User: The target is plasmid partitioning protein ParA from the Pseudomonas syringae group: MSLHLCRIVDGELWIKSQRVCMPYPVDTFLLSGGKVLIRLEPSAGKVFNRNIFAILMTGEVLWQIDESPHGTQADKPFISLCCDDNDQIVVGCWNGVTYAVDAENGEIRVIQFDK

The starting design is a 93-residue minibinder: NPIPVLTISGIEVILKGRMLTVSYDAEDEGEIFPFHQEILLKKFITDPEKIKRIAVRRIRRDFGGGDNAKYVKDEDGNQLKVVIDPNIKFTQQ

Structure prediction before any mutation:
Amino acid sequence: MSLHLCRIVDGELWIKSQRVCMPYPVDTFLLSGGKVLIRLEPSAGKVFNRNIFAILMTGEVLWQIDESPHGTQADKPFISLCCDDNDQIVVGCWNGVTYAVDAENGEIRVIQFDK
Amino acid sequence: NPIPVLTISGIEVILKGRMLTVSYDAEDEGEIFPFHQEILLKKFITDPEKIKRIAVRRIRRDFGGGDNAKYVKDEDGNQLKVVIDPNIKFTQQ
Repeated sequence: MSLHLCRIVDGELWIKSQRVCMPYPVDTFLLSGGKVLIRLEPSAGKVFNRNIFAILMTGEVLWQIDESPHGTQADKPFISLCCDDNDQIVVGCWNGVTYAVDAENGEIRVIQFDK
Repeated sequence: NPIPVLTISGIEVILKGRMLTVSYDAEDEGEIFPFHQEILLKKFITDPEKIKRIAVRRIRRDFGGGDNAKYVKDEDGNQLKVVIDPNIKFTQQ
């Protein structure tokens, strides 16, 4: 079977029968280009800004998202993960900046500054 | 061997501003997988039929299909027949 068999159960990503171990609970996933993109929800008081991963259907991590270079806050994780109507991956950061994410390597590009 | 069937049902589409939320159940061999996707539209859209087409296109894209393909390919390149329930619940908030 293929990438159609993934789900989140009690904060854990399952691909078929395989649990994919993450350092924090998985909050959100989306399917993109044969990969599973996930956003983790770090624990209160923990700084974990690179909280989005691309997972291959084998369970292997393909990439971890780049950290936002903007703002002066140390604690600025990504707080949203979705796509646009052209299938571009879009993430919002706690610092108020919105980025496009390169699906192949996790590099980010600003698409909107919000105050 | 018969082509495996992926059945998509329970499609709910919620439009709030430019954010489109698409939820559905994917059934594969009797097992149900719930999906929830958000799509950020580049502009405001008011036409319900266009919104429904965007939602269905995204559902097909979740499984590697083209805009109007009734078959998709899994990770190994095997065909699956996609059957999408035409009954879509649309809510505009």

Where do they meet?

Advisor: In the model, binder strand 4 pairs with the backbone of target Cys83 and Asp85, and rests two phenylalanines on a patch including target Leu5, Phe29 and Leu31. Arginines on binder helix 1 face target Asp87. Every structure and outcome here is computed, not measured. Each design is compared with its parent, the best so far.

User: Predict the consequence of Leu6→Asn/Glu31→Trp for target engagement.

Advisor: Predicted engagement is far weaker. Glu31 on binder strand 4 forms a salt bridge with target Arg7, which tryptophan cannot replace. Binder Leu6, on strand 1, has no consistent target contact. No reliable pose emerges, and either edit could be responsible.

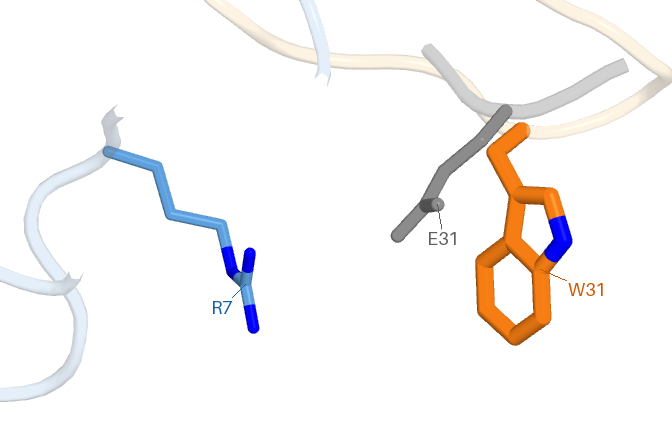
Glu31→Trp beside target Arg7, with the old side chain gray, the new one orange and target residues blue. These views use one predicted model apiece and draw its polar contacts as dashes; the discussion ignores those that don't recur across predictions.

User: Does Ile39→Arg weaken or strengthen binding?

Advisor: It greatly weakens predicted binding. The strand 4 isoleucine lies against target Cys83, Asp84 and Asp85. Arginine might seem suited to those acids, but this design cannot be placed confidently.

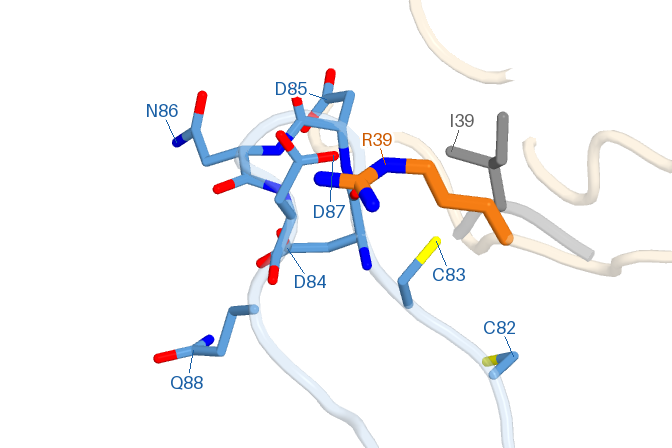
Ile39→Arg laid onto the parent's pose, with target Cys82 through Gln88.

User: Any binding penalty from Phe63→Lys/Asp74→Glu?

Advisor: Yes, a large predicted penalty. In the parent, Phe63 on helix 1 grazes target His4 and Leu31, while Asp74 on strand 5 touches target Ser2. The design has no dependable pose, so the cause is unclear.

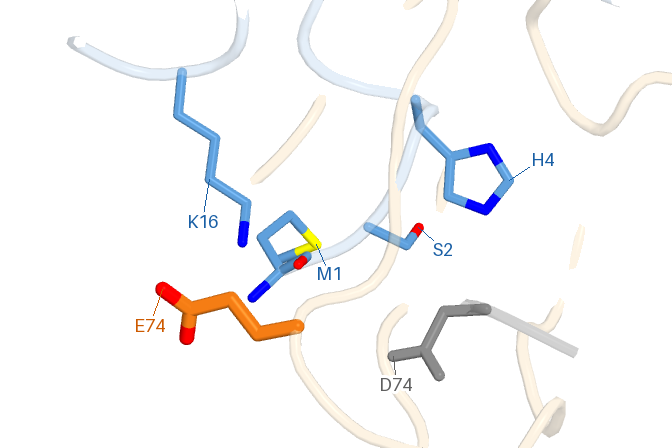
Asp74→Glu laid onto the parent's pose, with target Met1, Ser2, His4 and Lys16.

User: What is the expected effect of Ile39→Asn?

Advisor: It is expected to diminish binding sharply, again leaving no trustworthy pose. With two polar replacements faring badly, isoleucine's branched, nonpolar shape probably matters against target Cys83 through Asp85.

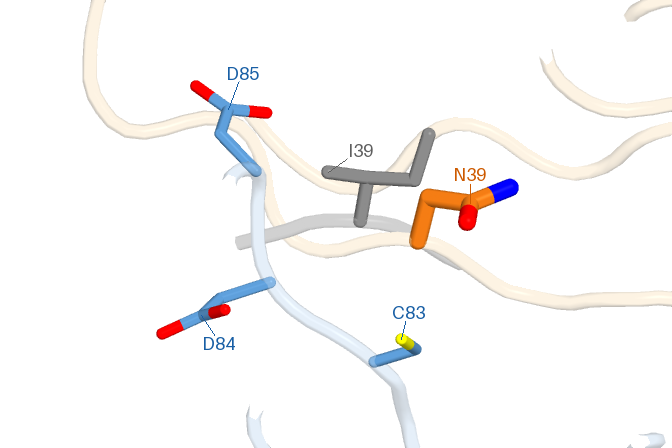
Ile39→Asn with target Cys83, Asp84 and Asp85.

User: What happens if we go with Asp62→Asn?

Advisor: Predicted binding improves greatly, and this becomes the parent. Both side chains reach from helix 1 to target Leu31, so shedding a negative charge beside that hydrophobic residue may help. Elsewhere, binder Ile32 gains a backbone hydrogen bond to target Arg7, and binder Lys42 a salt bridge with target Asp84.

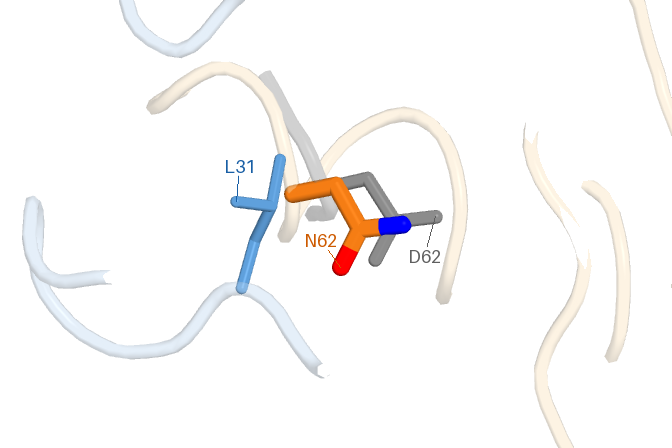
Asp62→Asn beside target Leu31.

User: Is Asp28→Tyr/Arg61→Lys better, worse or the same as the parent?

Advisor: Better, by prediction, and both edits carry forward. On strand 3, Asp28 hydrogen-bonds to target Ser2 and touches target Leu5. Tyrosine instead lies against target Leu3 and Leu5, plausibly a good setting for a ring. On helix 1, lysine keeps the salt bridge with target Asp87. Neither edit can be credited alone.

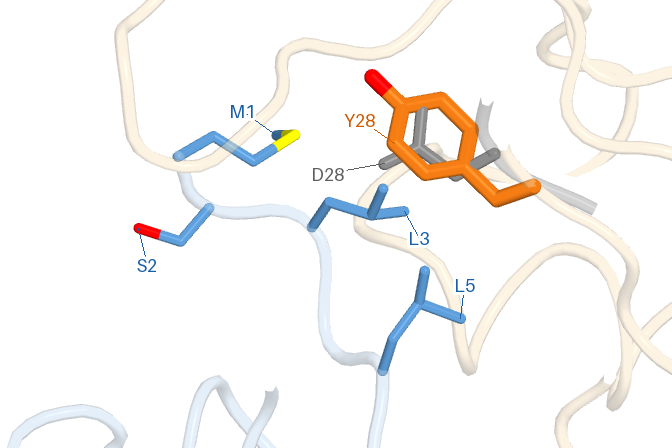
Asp28→Tyr with target Met1, Ser2, Leu3 and Leu5.

User: Predict the consequence of Phe33→Tyr/Phe35→Lys.

Advisor: Much weaker engagement is predicted. On strand 4, position 33 trades target Cys6 for His4. Position 35 leaves target Leu31 and hydrogen-bonds to the target's backbone, while binder Tyr28 loses both leucine contacts. The new polar bonds apparently cannot replace hydrophobic packing.

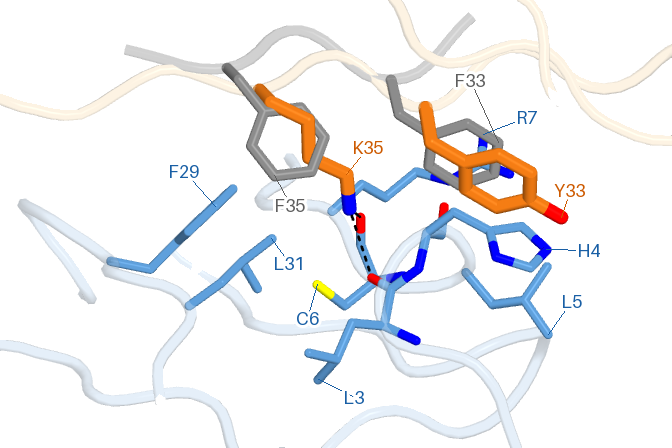
Phe33→Tyr/Phe35→Lys with target Leu3 through Arg7, Phe29 and Leu31.

User: Does Leu20→Val weaken or strengthen binding?

Advisor: Neither; predicted binding is about steady, and the parent stays. Neither side chain at this strand 3 position consistently reaches the target, which may explain the tolerance.

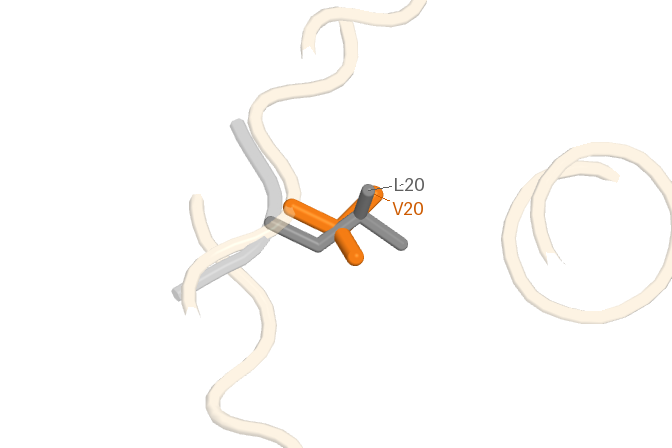
Leu20→Val, with no target residue near enough to draw.

User: Any penalty from Ile32→Gln/Phe33→Gln?

Advisor: Yes, a predicted penalty. On strand 4, position 32 loses its backbone hydrogen bond to target Arg7, and position 33 keeps target Leu5 and Arg7 but loses Cys6. Binder Glu31's salt bridge and binder Glu38's backbone pairing with target Cys83 also go, suggesting a loosened strand.

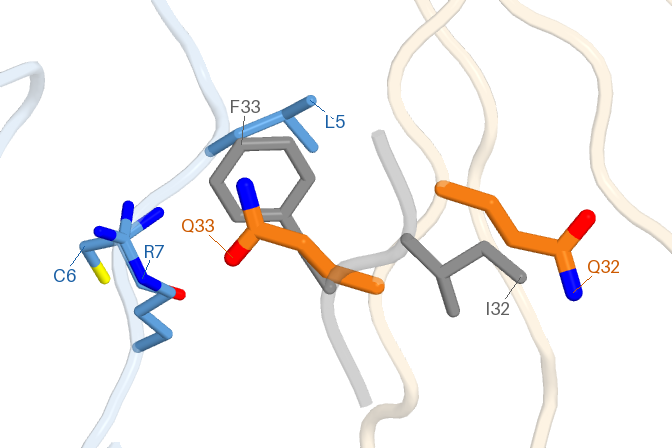
Ile32→Gln/Phe33→Gln with target Leu5, Cys6 and Arg7.

User: What is the expected effect of Leu80→Val/Val82→Phe?

Advisor: It is expected to enhance binding, and both strand 6 edits join the parent. Position 80 gives up target Leu3, which binder Phe63 now contacts. Position 82 has no regular target contact before or after. Internal repacking is possible, but the contacts don't clearly explain the gain.

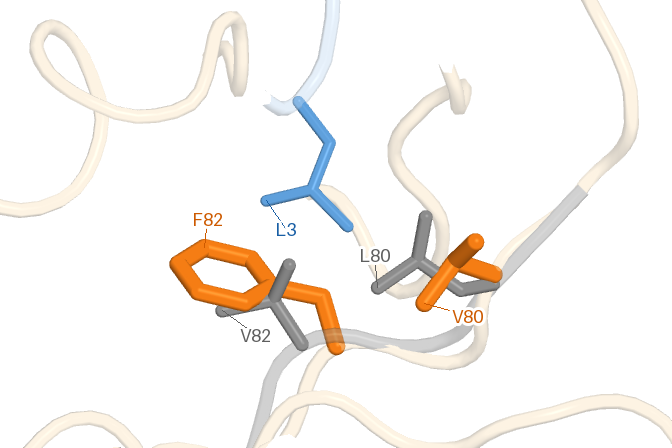
Leu80→Val/Val82→Phe with target Leu3.

User: What happens with Tyr28→Phe/Lys42→Ser?

Advisor: Modelled binding is roughly unchanged, so neither is kept. Phenylalanine covers target Leu3 and Leu5 as tyrosine does, suggesting the hydroxyl is dispensable. In a binder loop, serine replaces lysine's glancing contacts with hydrogen bonds to target Asp85, without net benefit.

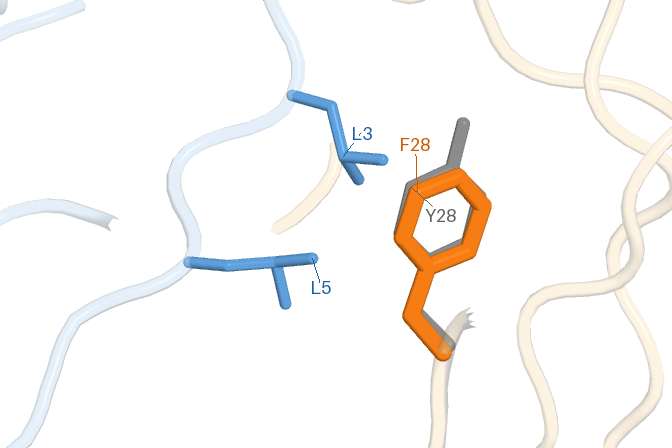
Tyr28→Phe with target Leu3 and Leu5.

User: Is Asn62→Glu better, worse or the same?

Advisor: Far worse, by prediction. Asparagine rests on target Leu31, whereas glutamate only skims target Leu30 and Leu31. Binder Arg57 also loses its bonds to target Asp85 and Asp87. Both acids trail asparagine here, suggesting that negative charge is unwelcome.

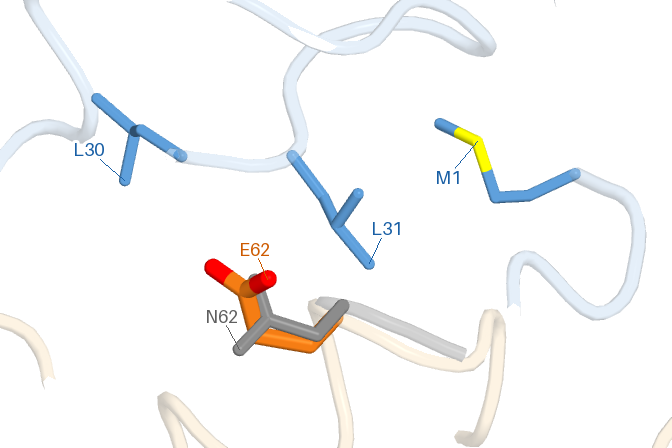
Asn62→Glu with target Met1, Leu30 and Leu31.

User: Predict the consequence of Tyr28→His/Lys61→Gln.

Advisor: Little change in engagement is predicted, and the parent stays. Histidine still puts a ring against target Leu3 and Leu5. Glutamine forfeits the salt bridge with target Asp87, perhaps tolerably because binder Arg57 and Arg58 also pair with that acid in the parent.

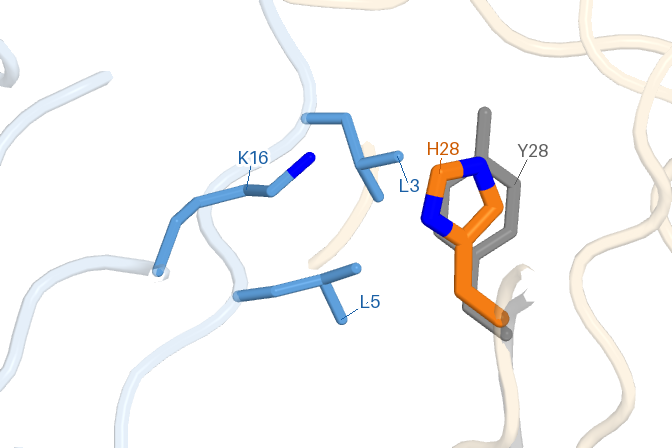
Tyr28→His with target Leu3, Leu5 and Lys16.

User: Does Phe33→Leu/Lys61→His weaken or strengthen binding?

Advisor: It greatly weakens predicted binding. Leucine keeps target Leu5 but loses Cys6 and Arg7. Histidine loses the salt bridge with target Asp87 while reaching target Ser32 and Gly33. Binder Glu31, Ile32 and Glu38 lose their polar contacts too. The missing phenyl ring is a plausible cause, though not isolated.

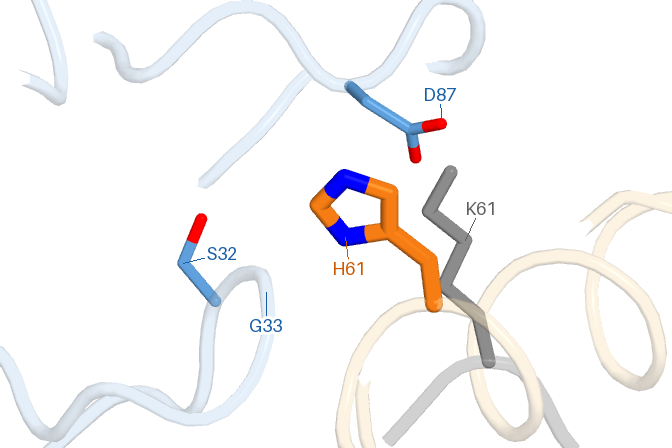
Lys61→His with target Ser32, Gly33 and Asp87.

User: Any penalty from Ile32→Gln/Phe33→Asp?

Advisor: Yes, a computed penalty. Aspartate touches target Leu5 and Arg7 but misses Cys6, and forms no salt bridge. Binder positions 31 and 32 both lose their bonds to target Arg7. An opposite charge seems a poor substitute for a ring against this arginine.

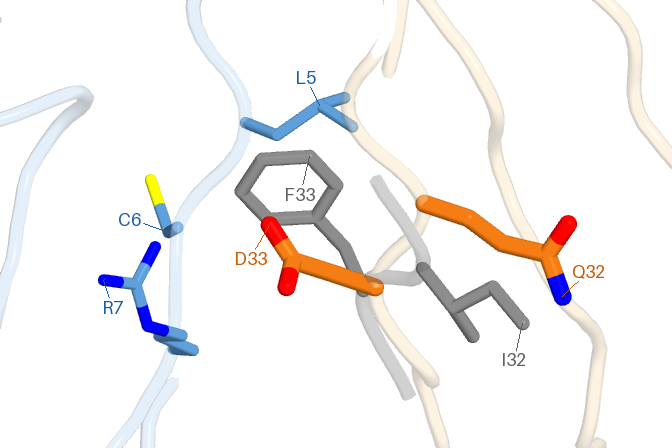
Ile32→Gln/Phe33→Asp with target Leu5, Cys6 and Arg7.

User: What is the expected effect of Arg58→Met?

Advisor: It is expected to diminish binding. This helix 1 arginine hydrogen-bonds to target Leu31's backbone, lies against target Cys83 and forms a salt bridge with target Asp87. Methionine only brushes the last two, so the charged, hydrogen-bonding tip probably matters.

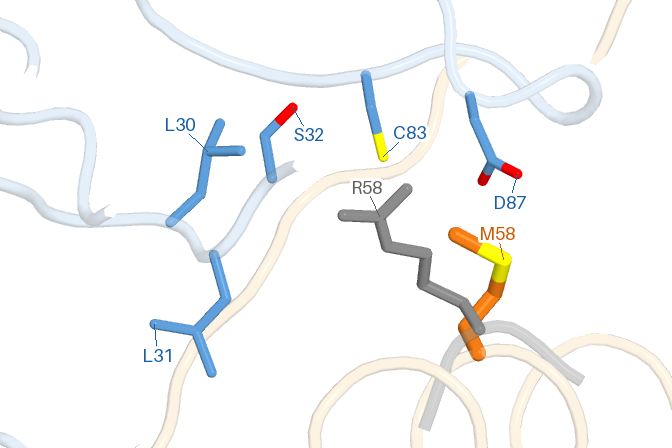
Arg58→Met with target Leu31, Cys83 and Asp87.

User: What happens with Ile32→Gln alone?

Advisor: Predicted binding is about unchanged, and the parent stays. The hydrogen bond to target Arg7 survives, presumably because it uses the binder's backbone. That points to replacing binder Phe33 as the likely problem in both earlier pairs containing this edit.

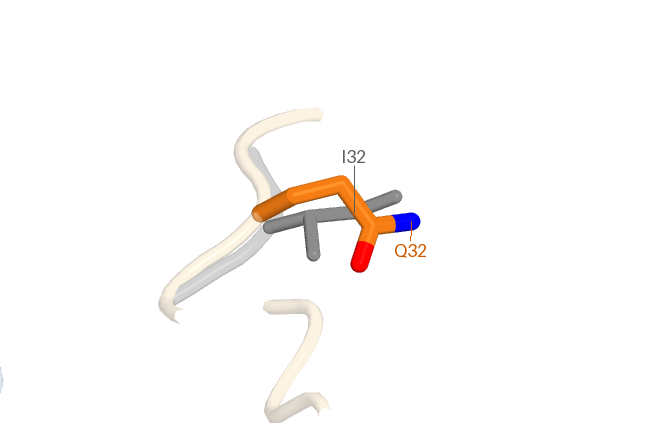
Ile32→Gln, with no target residue near enough to draw.

User: Is Lys61→Thr better, worse or the same?

Advisor: About the same, by prediction, so it is not kept. Threonine hardly reaches target Asp87, again suggesting that lysine's salt bridge is expendable.

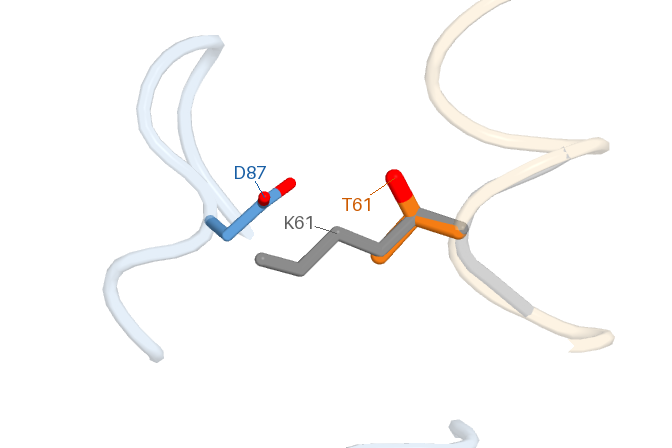
Lys61→Thr beside target Asp87.

User: Which design is best overall?

Advisor: Asp28→Tyr/Arg61→Lys/Asp62→Asn/Leu80→Val/Val82→Phe is predicted to bind far better than the start, with a confidently modelled interface. Its sequence is: NPIPVLTISGIEVILKGRMLTVSYDAEYEGEIFPFHQEILLKKFITDPEKIKRIAVRRIRKNFGGGDNAKYVKDEDGNQVKFVIDPNIKFTQQ

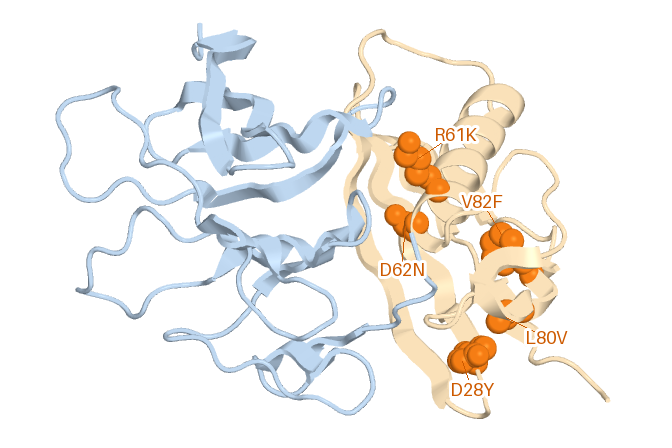
The final complex, with the target pale blue, the binder pale orange and side chains that differ from the start as orange spheres.

User: What does this target want from a binder?

Advisor: The predictions favor a strand whose Glu38 and Leu40 pair with the target's backbone at Cys83 and Asp85. Along that strand they favor nonpolar side chains: Phe33 against target Leu5, Cys6 and Arg7, and binder Ile39 against target Asp84 and Asp85. Binder Phe35 and Glu31 look worth keeping, though neither is edited alone.

On the helix, they favor Arg58 facing target Asp87 and a neutral Asn62 beside target Leu31. Several rings appear to serve at binder position 28, and binder Val80 and Phe82 help as a pair. Binder positions 20, 32 and 61 tolerate some change.

The predictions argue against an acid at binder position 62, arginine or asparagine at 39, methionine at 58 and replacing the phenylalanine at 33.